Biochemist: The target is a Bacillales ferrous iron transporter FeoA-like domain-containing protein: MASTSCSLLRLQPGSTGSIHRIEGMNPILRRRLADLGVSEGVMIRLKGKGPFLGPITLECNGQLFAIRRKEASMIEVNVS

The starting antibody Fv, numbered sequentially along each chain, is: VH: QVQLVQSGAEVKKPGASVKVSCKASGYTFTSYDISWVRQAPGQGLEWMGVINYNGSTLYAQKLQGRVTMTTDTSTSTAYMELRSLRSDDTAVYYCARLHKYGLDVWGQGTTVTVSS VL: DIQMTQSPSSLSASVGDRVTITCRASEDDSIWVSWYQQKPGKAPKLLIYADDKLQTGVPSRFSGSGSGTDFTLTISSLQPEDFATYYCQQIDPPFTFGQGTKLEIK

In silico complex, binder last:
């Protein structure tokens, strides 16, 4: 099975990917994401992108939350 | 060639309004947002606001209530109108395209002078 | 609101010098920063976007970096055409500019 990886930031609204890697994120944000169940191998859905480079809305484990575009760029996902 | 061409210089009295145009060419107008930035004489750059092709806007808090930004997609033109002008609105006004996390193409600037 | 404070406000340097200009965000909100060059009477020109990405057509002597609240623009070997005013900008609403750094010939 072939899979591709890209930055979470590059997903289109409505798309999902499995988290491959999280790099460069400060410890406070990393802890917050872990509490939301965001970790390697977990499925994440991009729900929307705010206008004018605004926050990205995500869904993981049934929970909705938002992160900045720079934060999304630190999350690499596999899209199969 | 990607280009933003702005309307000419304006001289206004306090209390008047000014409307500056910014005509885009060389790219798909509806694919990118337009920011407006001004610069008073001898001063730094001040972000004024941003508009997308469908007319959604975000304005700098300082200017909320005095500024209106619009677009006309049929002519690939963005507009910025500033009302209730004061002498400290004297500045060069720029439009700029927002692309890849930066303002990558700028208009030539429009000088607006507000004097009694 | 995030404030972007540039330092220094002005700088004198000689051709060939390595120059570093700093932009500090008032909060660590995980923002990208862009850098612009402006010469008198001209519109600003984008140099660096997304902290460290070089804009097409910009000489490689320009580089950017960012960590936490501190962002830098570096010119590795100053050229005569680099004497200008430099601005950083937060690339996230409300898109705040720093106050500028004037780079002058020594």
């Amino acid at each position: 099975m072939a899979s591709t990886s890209c930055s979470l930031l590059r997903l289109q609204p409505g798309s999902t990917g499995s988290i491959h890697r999280i790099e460069g994120m400060n410890p406070i944000l990393r802890r917050r994401l872990a509490d939301l169940g965001v970790s390697e191998g977990v499925m994440i859905r991009l729900k929307g992108k705010g206008p004018f480079l605004g926050p990205i809305t995500l869904e993981c484990n049934g929970q909705l939350f938002a992160i900045r575009r720079k934060e999304a760029s630190m999350i690499e996902v596999n899209v199969s | 060639q990607v280009q933003l061409v702005q309307s000419g210089a304006e001289v206004k009295k306090p209390g008047a309004s000014v409307k500056v145009s910014c005509k885009a060419s060389g790219y798909t107008f509806t694919s990118y947002d337009i920011s407006w930035v001004r610069q008073a004489p001898g001063q730094g750059l001040e972000w004024m606001g941003v508009i997308n092709y469908n007319g959604s806007t975000l304005y700098a808090q300082k200017l909320q209530g005095r500024v209106t930004m619009t677009t006309d997609t049929s002519t690939s033109t963005a507009y910025m109108e500033l009302r209730s002008l004061r002498s400290d609105d004297t500045a060069v006004y720029y439009c700029a395209r927002l692309h890849k996390y930066g303002l990558d193409v700028w208009g030539q600037g429009t000088t607006v002078t507000v004097s009694s | 609101d995030i404030q972007m404070t540039q330092s220094p406000s002005s700088l004198s340097a000689s051709v060939g010098d390595r120059v570093t200009i700093t932009c500090r965000a008032s909060e660590d909100d995980s923002i990208w920063v862009s850098w612009y060059q402006q010469k008198p009477g001209k519109a600003p020109k984008l140099l660096i976007y997304a902290d460290d990405k070089l804009q097409t057509g910009v000489p490689s002597r320009f580089s950017g970096s960012g960590s936490g609240t501190d962002f830098t623009l570096t010119i590795s070997s100053l050229q005569p055409e680099d004497f200008a005013t430099y601005y950083c900008q937060q690339i996230d609403p409300p898109f705040t500019f720093g106050q500028g750094t004037k780079l002058e010939i020594k």

Where does it sit?

Structural biologist: On a loop carrying target F52 and L53, and a charged stretch from target R68 to E71. Heavy D33, V50, N52 and L58 and light F95 surround F52, while heavy L98 and Y101 meet L53. Light D29 and D92 form salt bridges with R68, and light D51 with K70. Light W32 lies against target L9, R69, K70 and S73. All structures and binding effects here are computed, and only experiments could confirm them.

Biochemist: What happens with heavy V50R and N52D, in CDR-H2?

Structural biologist: The candidate is strongly disfavored by the calculation. Both original residues touch target F52, and the edited antibody has no reliable placement. Charges beside a phenyl ring are probably costly to shield from water, though neither edit is tested alone.

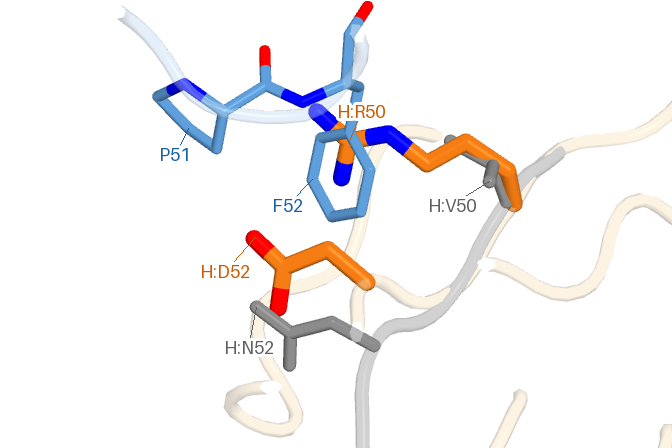
Heavy V50R and N52D overlaid on the parent's pose near target P51 and F52, with old side chains gray, new ones orange and target residues blue. The close-ups each come from a single predicted structure, whose polar contacts are dashed; the description keeps to bonds found in a majority of the models.

Biochemist: And light D29G in CDR-L1 with light I91L in CDR-L3?

Structural biologist: Predicted binding is stronger, so this becomes the parent. Glycine gives up the aspartate's salt bridge and backbone hydrogen bond to target R68, but light E27 now pairs with that arginine and light D92 packs against it. Leucine rests on target L53, which isoleucine only grazes, and light P93 joins it. Better nonpolar packing may contribute, but the edits share the credit.

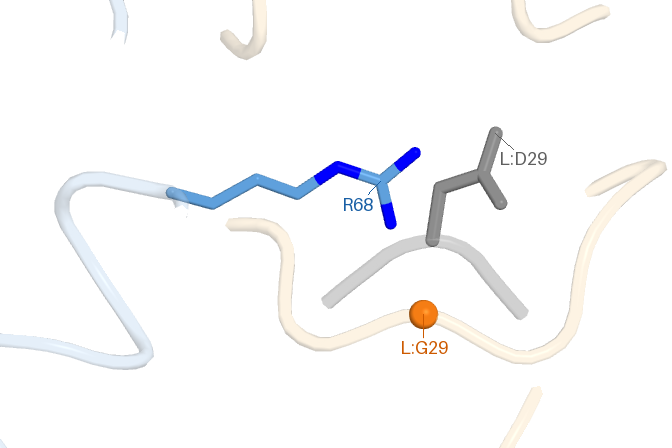
Light D29G beside target R68.

Biochemist: What about light P93F, in CDR-L3?

Structural biologist: The predicted effect is negative. Proline fits against target L53 and G54, whereas phenylalanine finds no lasting contact. Light E27 loses its salt bridge and light F95 loses target L53. New contacts, from heavy S56 to target F52 and light S30 to target E71, apparently don't compensate. We keep proline.

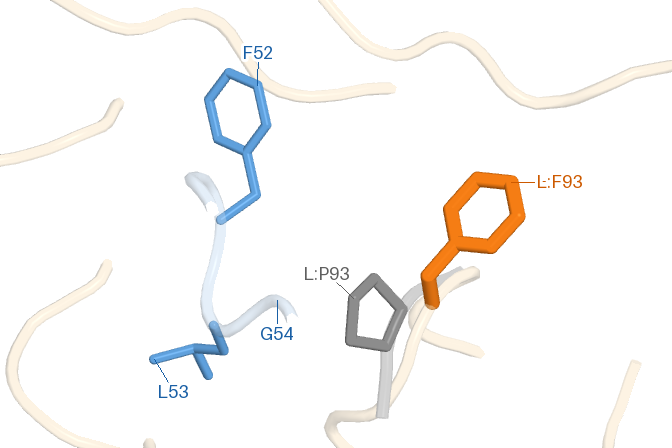
Light P93F with target F52, L53 and G54.

Biochemist: How does heavy L98M fare, in CDR-H3?

Structural biologist: It is predicted to be tolerated, without gain, so leucine stays. The more flexible methionine doesn't maintain leucine's packing on target L53, which suggests that this particular contact is dispensable.

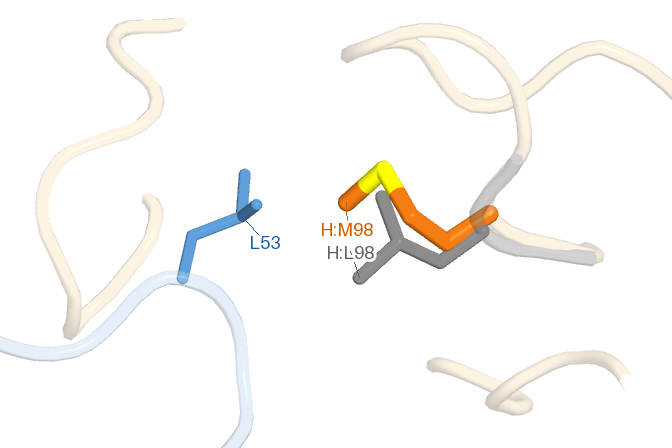
Heavy L98M near target L53.

Biochemist: And light I31Y, in CDR-L1?

Structural biologist: Predicted binding is about the same, and the parent stands. Tyrosine keeps isoleucine's backbone hydrogen bond to target K70 and adds packing on target R68. An added contact need not bring a net benefit.

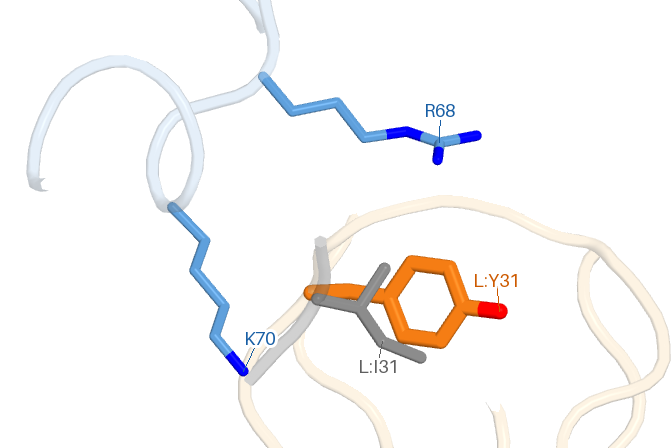
Light I31Y with target R68 and K70.

Biochemist: What does light D51K do, in CDR-L2?

Structural biologist: It is predicted to be severely damaging. The aspartate forms a salt bridge with target K70, and with lysine there the complex has no dependable model. Exchanging attraction for repulsion is a likely reason. Aspartate stays.

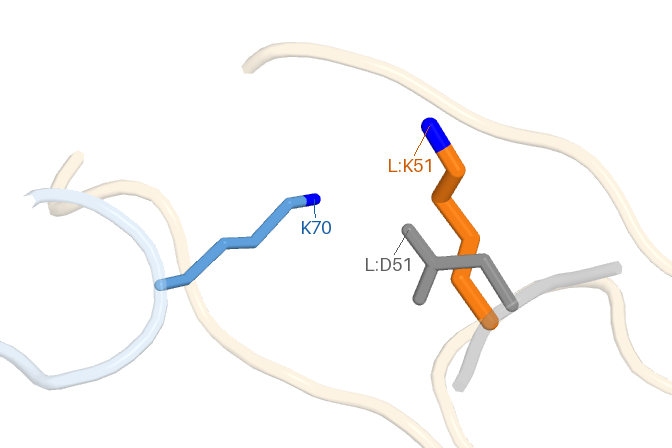
Light D51K near target K70.

Biochemist: And light L91K, in CDR-L3?

Structural biologist: Predicted binding is far weaker, so we keep leucine. It packs against target L53, while the lysine candidate has no trustworthy docking position. A charged amine presumably suits that greasy partner poorly.

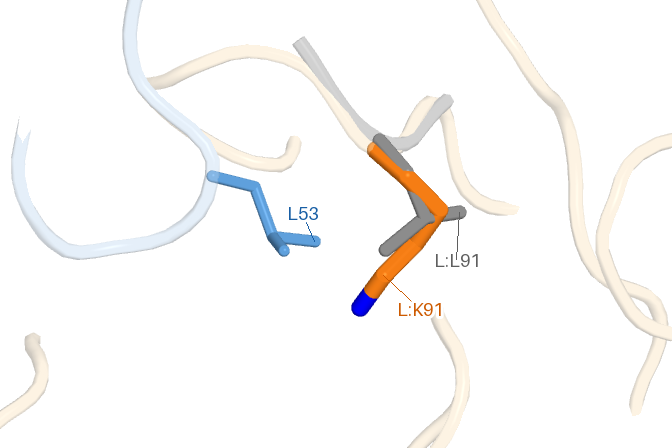
Light L91K near target L53.

Biochemist: What about light D51Y?

Structural biologist: The calculation strongly disfavors it, and the parent is unchanged. Tyrosine cannot form the salt bridge to target K70, and no reliable arrangement emerges. Since it is neutral, repulsion cannot explain both edits here. Losing the carboxylate could, as could the added bulk.

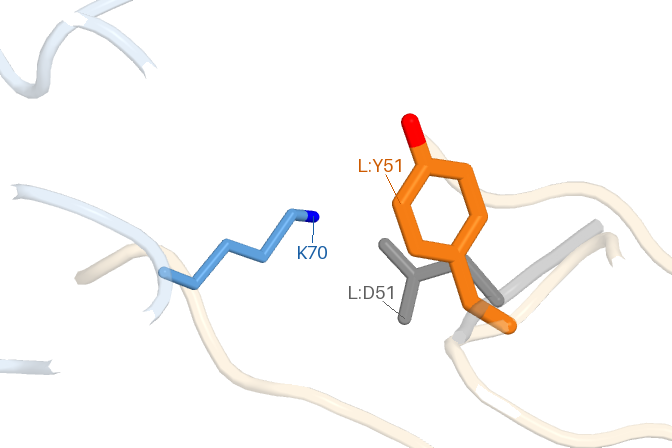
Light D51Y near target K70.

Biochemist: How about light I31V?

Structural biologist: The predicted effect is positive, and valine is carried forward. It is one carbon smaller and makes the same backbone hydrogen bond to target K70. The contacts don't explain the gain, and with tyrosine tolerated too, size gives no simple rule.

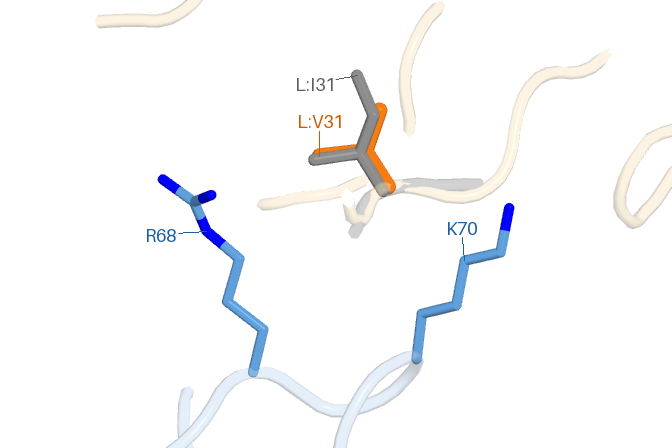
Light I31V with target R68 and K70.

Biochemist: What of heavy S56W in CDR-H2 with light S30D in CDR-L1?

Structural biologist: Together their predicted effect is neutral, so neither is adopted. Tryptophan covers target P51 and F52, where serine only brushes F52. Light S30 rests on target E71. Its replacement hydrogen bonds to target N26, makes a backbone hydrogen bond with E71 and packs on target K70 and M74, but also brings negative charge close to E71. Gains and repulsion may cancel.

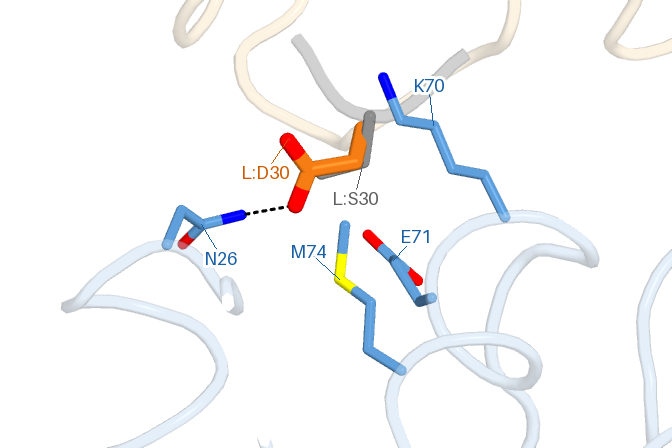
Light S30D among target N26, K70, E71 and M74.

Biochemist: Suppose heavy S56W comes with heavy H99S in CDR-H3 and light F95H in CDR-L3?

Structural biologist: That combination is favored by the calculation and becomes the parent. Tryptophan lies against target P51. Heavy S99 skims target L53, where the old histidine has no regular partner. Light H95 keeps phenylalanine's packing on target F52 and adds a hydrogen bond to its backbone, although both this position and heavy Y101 let go of L53. A ring that packs and hydrogen bonds plausibly suits this loop, but no edit is isolated.

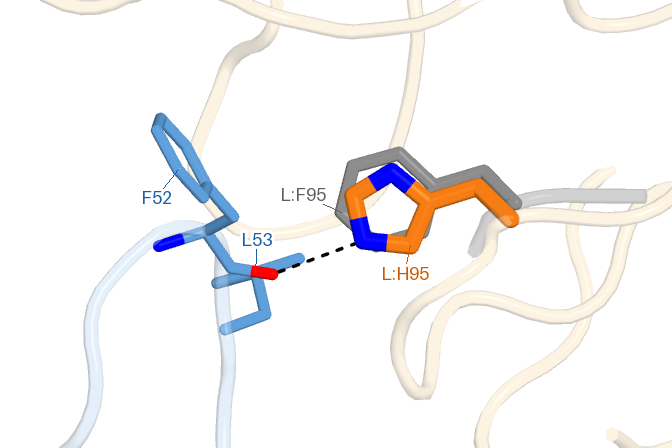
Light F95H with target F52 and L53.

Biochemist: And heavy D33T in CDR-H1, with light D28E and S30T in CDR-L1?

Structural biologist: Predicted binding is weaker, so all are dropped. Heavy T33 still touches target F52. Light D28, which in this parent pairs with target R68 while lying near the like-charged E71, becomes a glutamate that only grazes target I28. Light T30 trades serine's hydrogen bond and packing with E71 for a backbone hydrogen bond to it and packing on target K70. The lost salt bridge may matter, but the effects can't be separated.

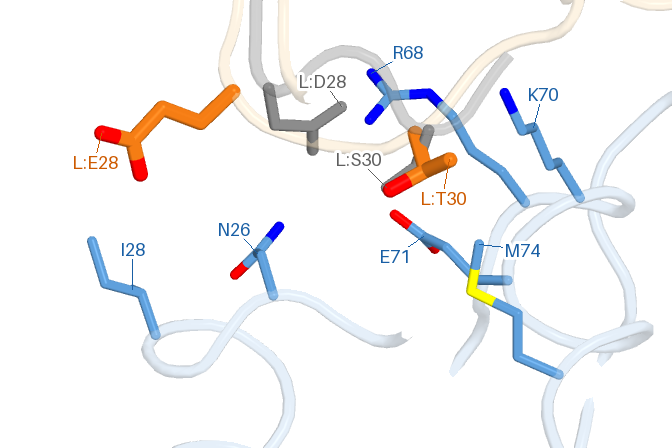
Light S30T and D28E with target N26, I28, R68, K70, E71 and M74.

Biochemist: What about heavy Y101R, in CDR-H3?

Structural biologist: It is predicted to be advantageous, and arginine joins the parent. Neither the tyrosine at this stage nor the arginine touches the target consistently, so direct contacts offer no explanation.

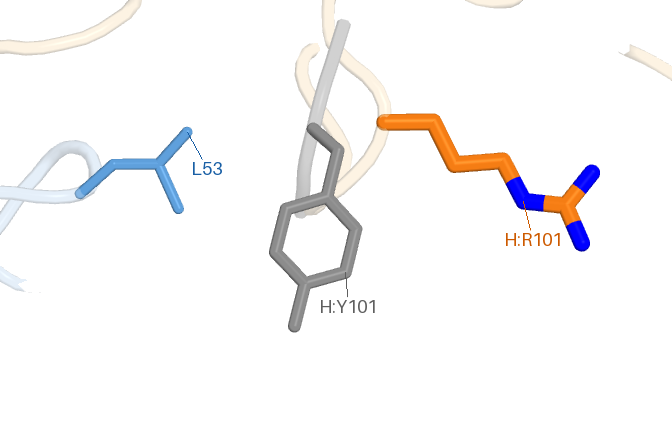
Heavy Y101R and target L53.

Biochemist: How do heavy V50T, light D28E and light D51N fare together?

Structural biologist: Their predicted effect is strongly negative, and none is kept. In the parent, heavy V50 packs on target F52, light D28 now only brushes target N26 and R68, and light D51 pairs with target K70. The candidate cannot be placed reliably. Asparagine removes that charge with little change in size, fitting the idea that the carboxylate matters, but a hydroxyl beside F52 or the longer glutamate could contribute.

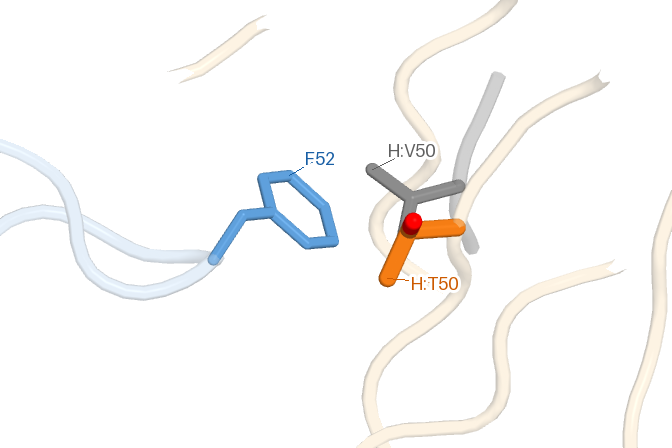
Heavy V50T beside target F52.

Biochemist: And light P93V?

Structural biologist: The calculation disfavors it, so proline remains. Packing on target L53 and G54 gives way to glancing contacts with target F52, G54 and P55. Valine is close to proline in size, so the ring's shape or its restraint on the backbone may be what counts.

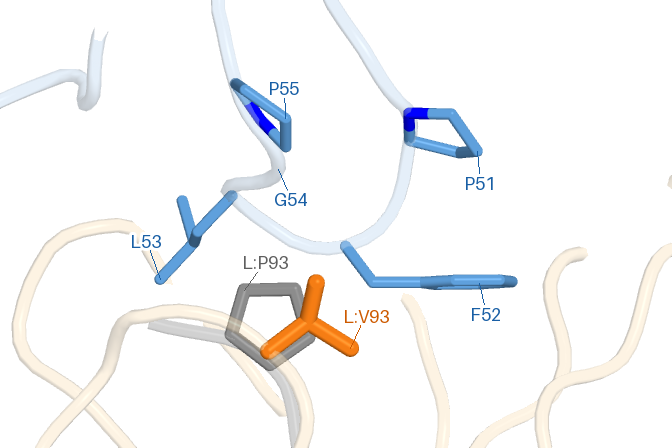
Light P93V with target P51, F52, L53, G54 and P55.

Biochemist: What about light P93W?

Structural biologist: Predicted binding is much weaker, and the parent stands. Proline's fit on target L53 and G54 is replaced by an uncertain model of the complex. Like phenylalanine and valine, tryptophan lacks proline's backbone ring, and its bulk may add to the problem.

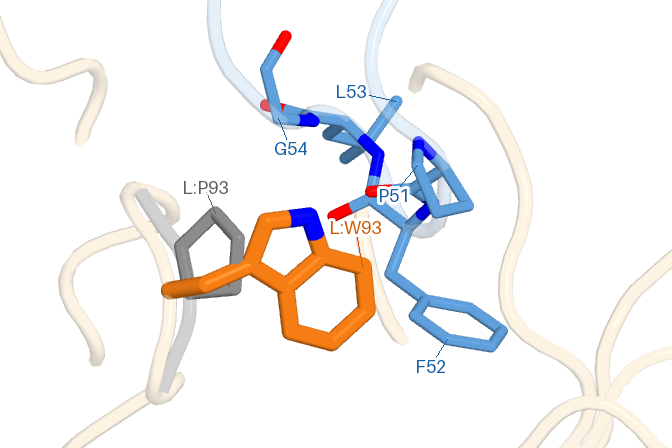
Light P93W overlaid on the parent's pose near target P51, F52, L53 and G54.

Biochemist: And heavy W56D with light V31I and H95F?

Structural biologist: The set is predicted to be damaging and is not carried forward. Heavy D56 touches target F52 instead of P51. Light I31 matches valine's contacts with target R68 and K70. Light F95 packs on F52 and target L53 but cannot make histidine's hydrogen bond. Heavy L98 also loses F52, and light L91 loses L53. Undoing earlier edits plausibly costs something, though their shares are unknown.

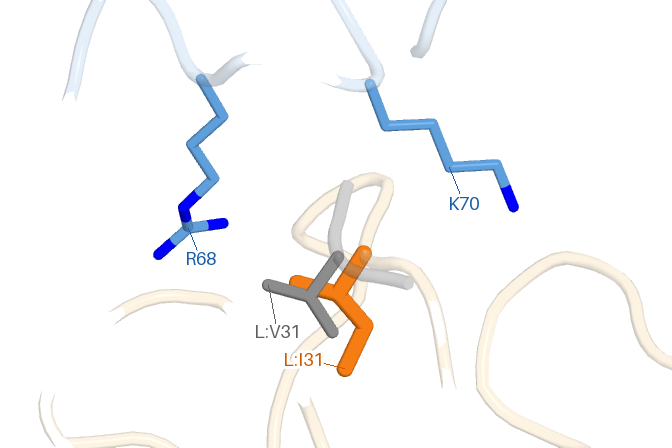
Light V31I with target R68 and K70.

Biochemist: What does heavy S99T do?

Structural biologist: Predicted binding is essentially unchanged, so serine stays. Both small hydroxyl residues only skim target L53, and the extra methyl seems to find nothing to fill.

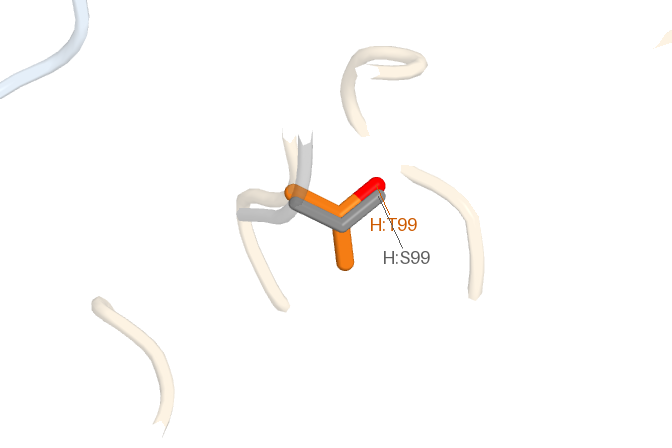
Heavy S99T, with no target residue close enough to be drawn.

Biochemist: Which design comes out best overall?

Structural biologist: The one with heavy S56W, H99S and Y101R and light D29G, I31V, I91L and F95H. Its predicted binding is far stronger than the starting design's, and its interface is modelled with confidence.

Its sequence is: VH: QVQLVQSGAEVKKPGASVKVSCKASGYTFTSYDISWVRQAPGQGLEWMGVINYNGWTLYAQKLQGRVTMTTDTSTSTAYMELRSLRSDDTAVYYCARLSKRGLDVWGQGTTVTVSS VL: DIQMTQSPSSLSASVGDRVTITCRASEDGSVWVSWYQQKPGKAPKLLIYADDKLQTGVPSRFSGSGSGTDFTLTISSLQPEDFATYYCQQLDPPHTFGQGTKLEIK

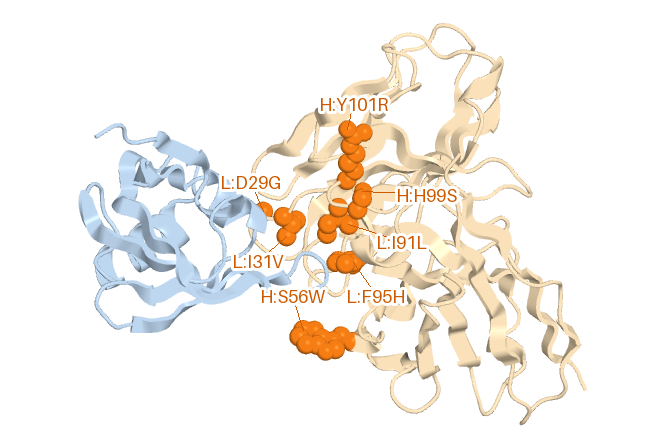
The whole final complex, with the target pale blue, the binder pale orange and side chains that differ from the start as orange spheres.

Biochemist: So what does this target want from a binder?

Structural biologist: The predictions favor close, largely nonpolar packing around the target's P51 to G54 loop. Leucine at light 91 and proline at light 93 cover L53. Heavy D33, V50, N52, L58 and L98 enclose F52. Light H95 hydrogen bonds to its backbone and heavy W56 covers P51, although those two are supported only in combination.

On the charged stretch, they favor acids facing the target's basic residues: light D51 for K70, and light E27 and D92 for R68. Light S30 hydrogen bonds to target E71, and light W32, never varied, keeps its broad footing. Light V31 and heavy R101 are preferred for reasons the contacts don't reveal.

The predictions argue against replacing light D51 or P93, putting lysine at light 91, or introducing charges at heavy 50 and 52 together. Extra contacts alone do not ensure stronger predicted binding.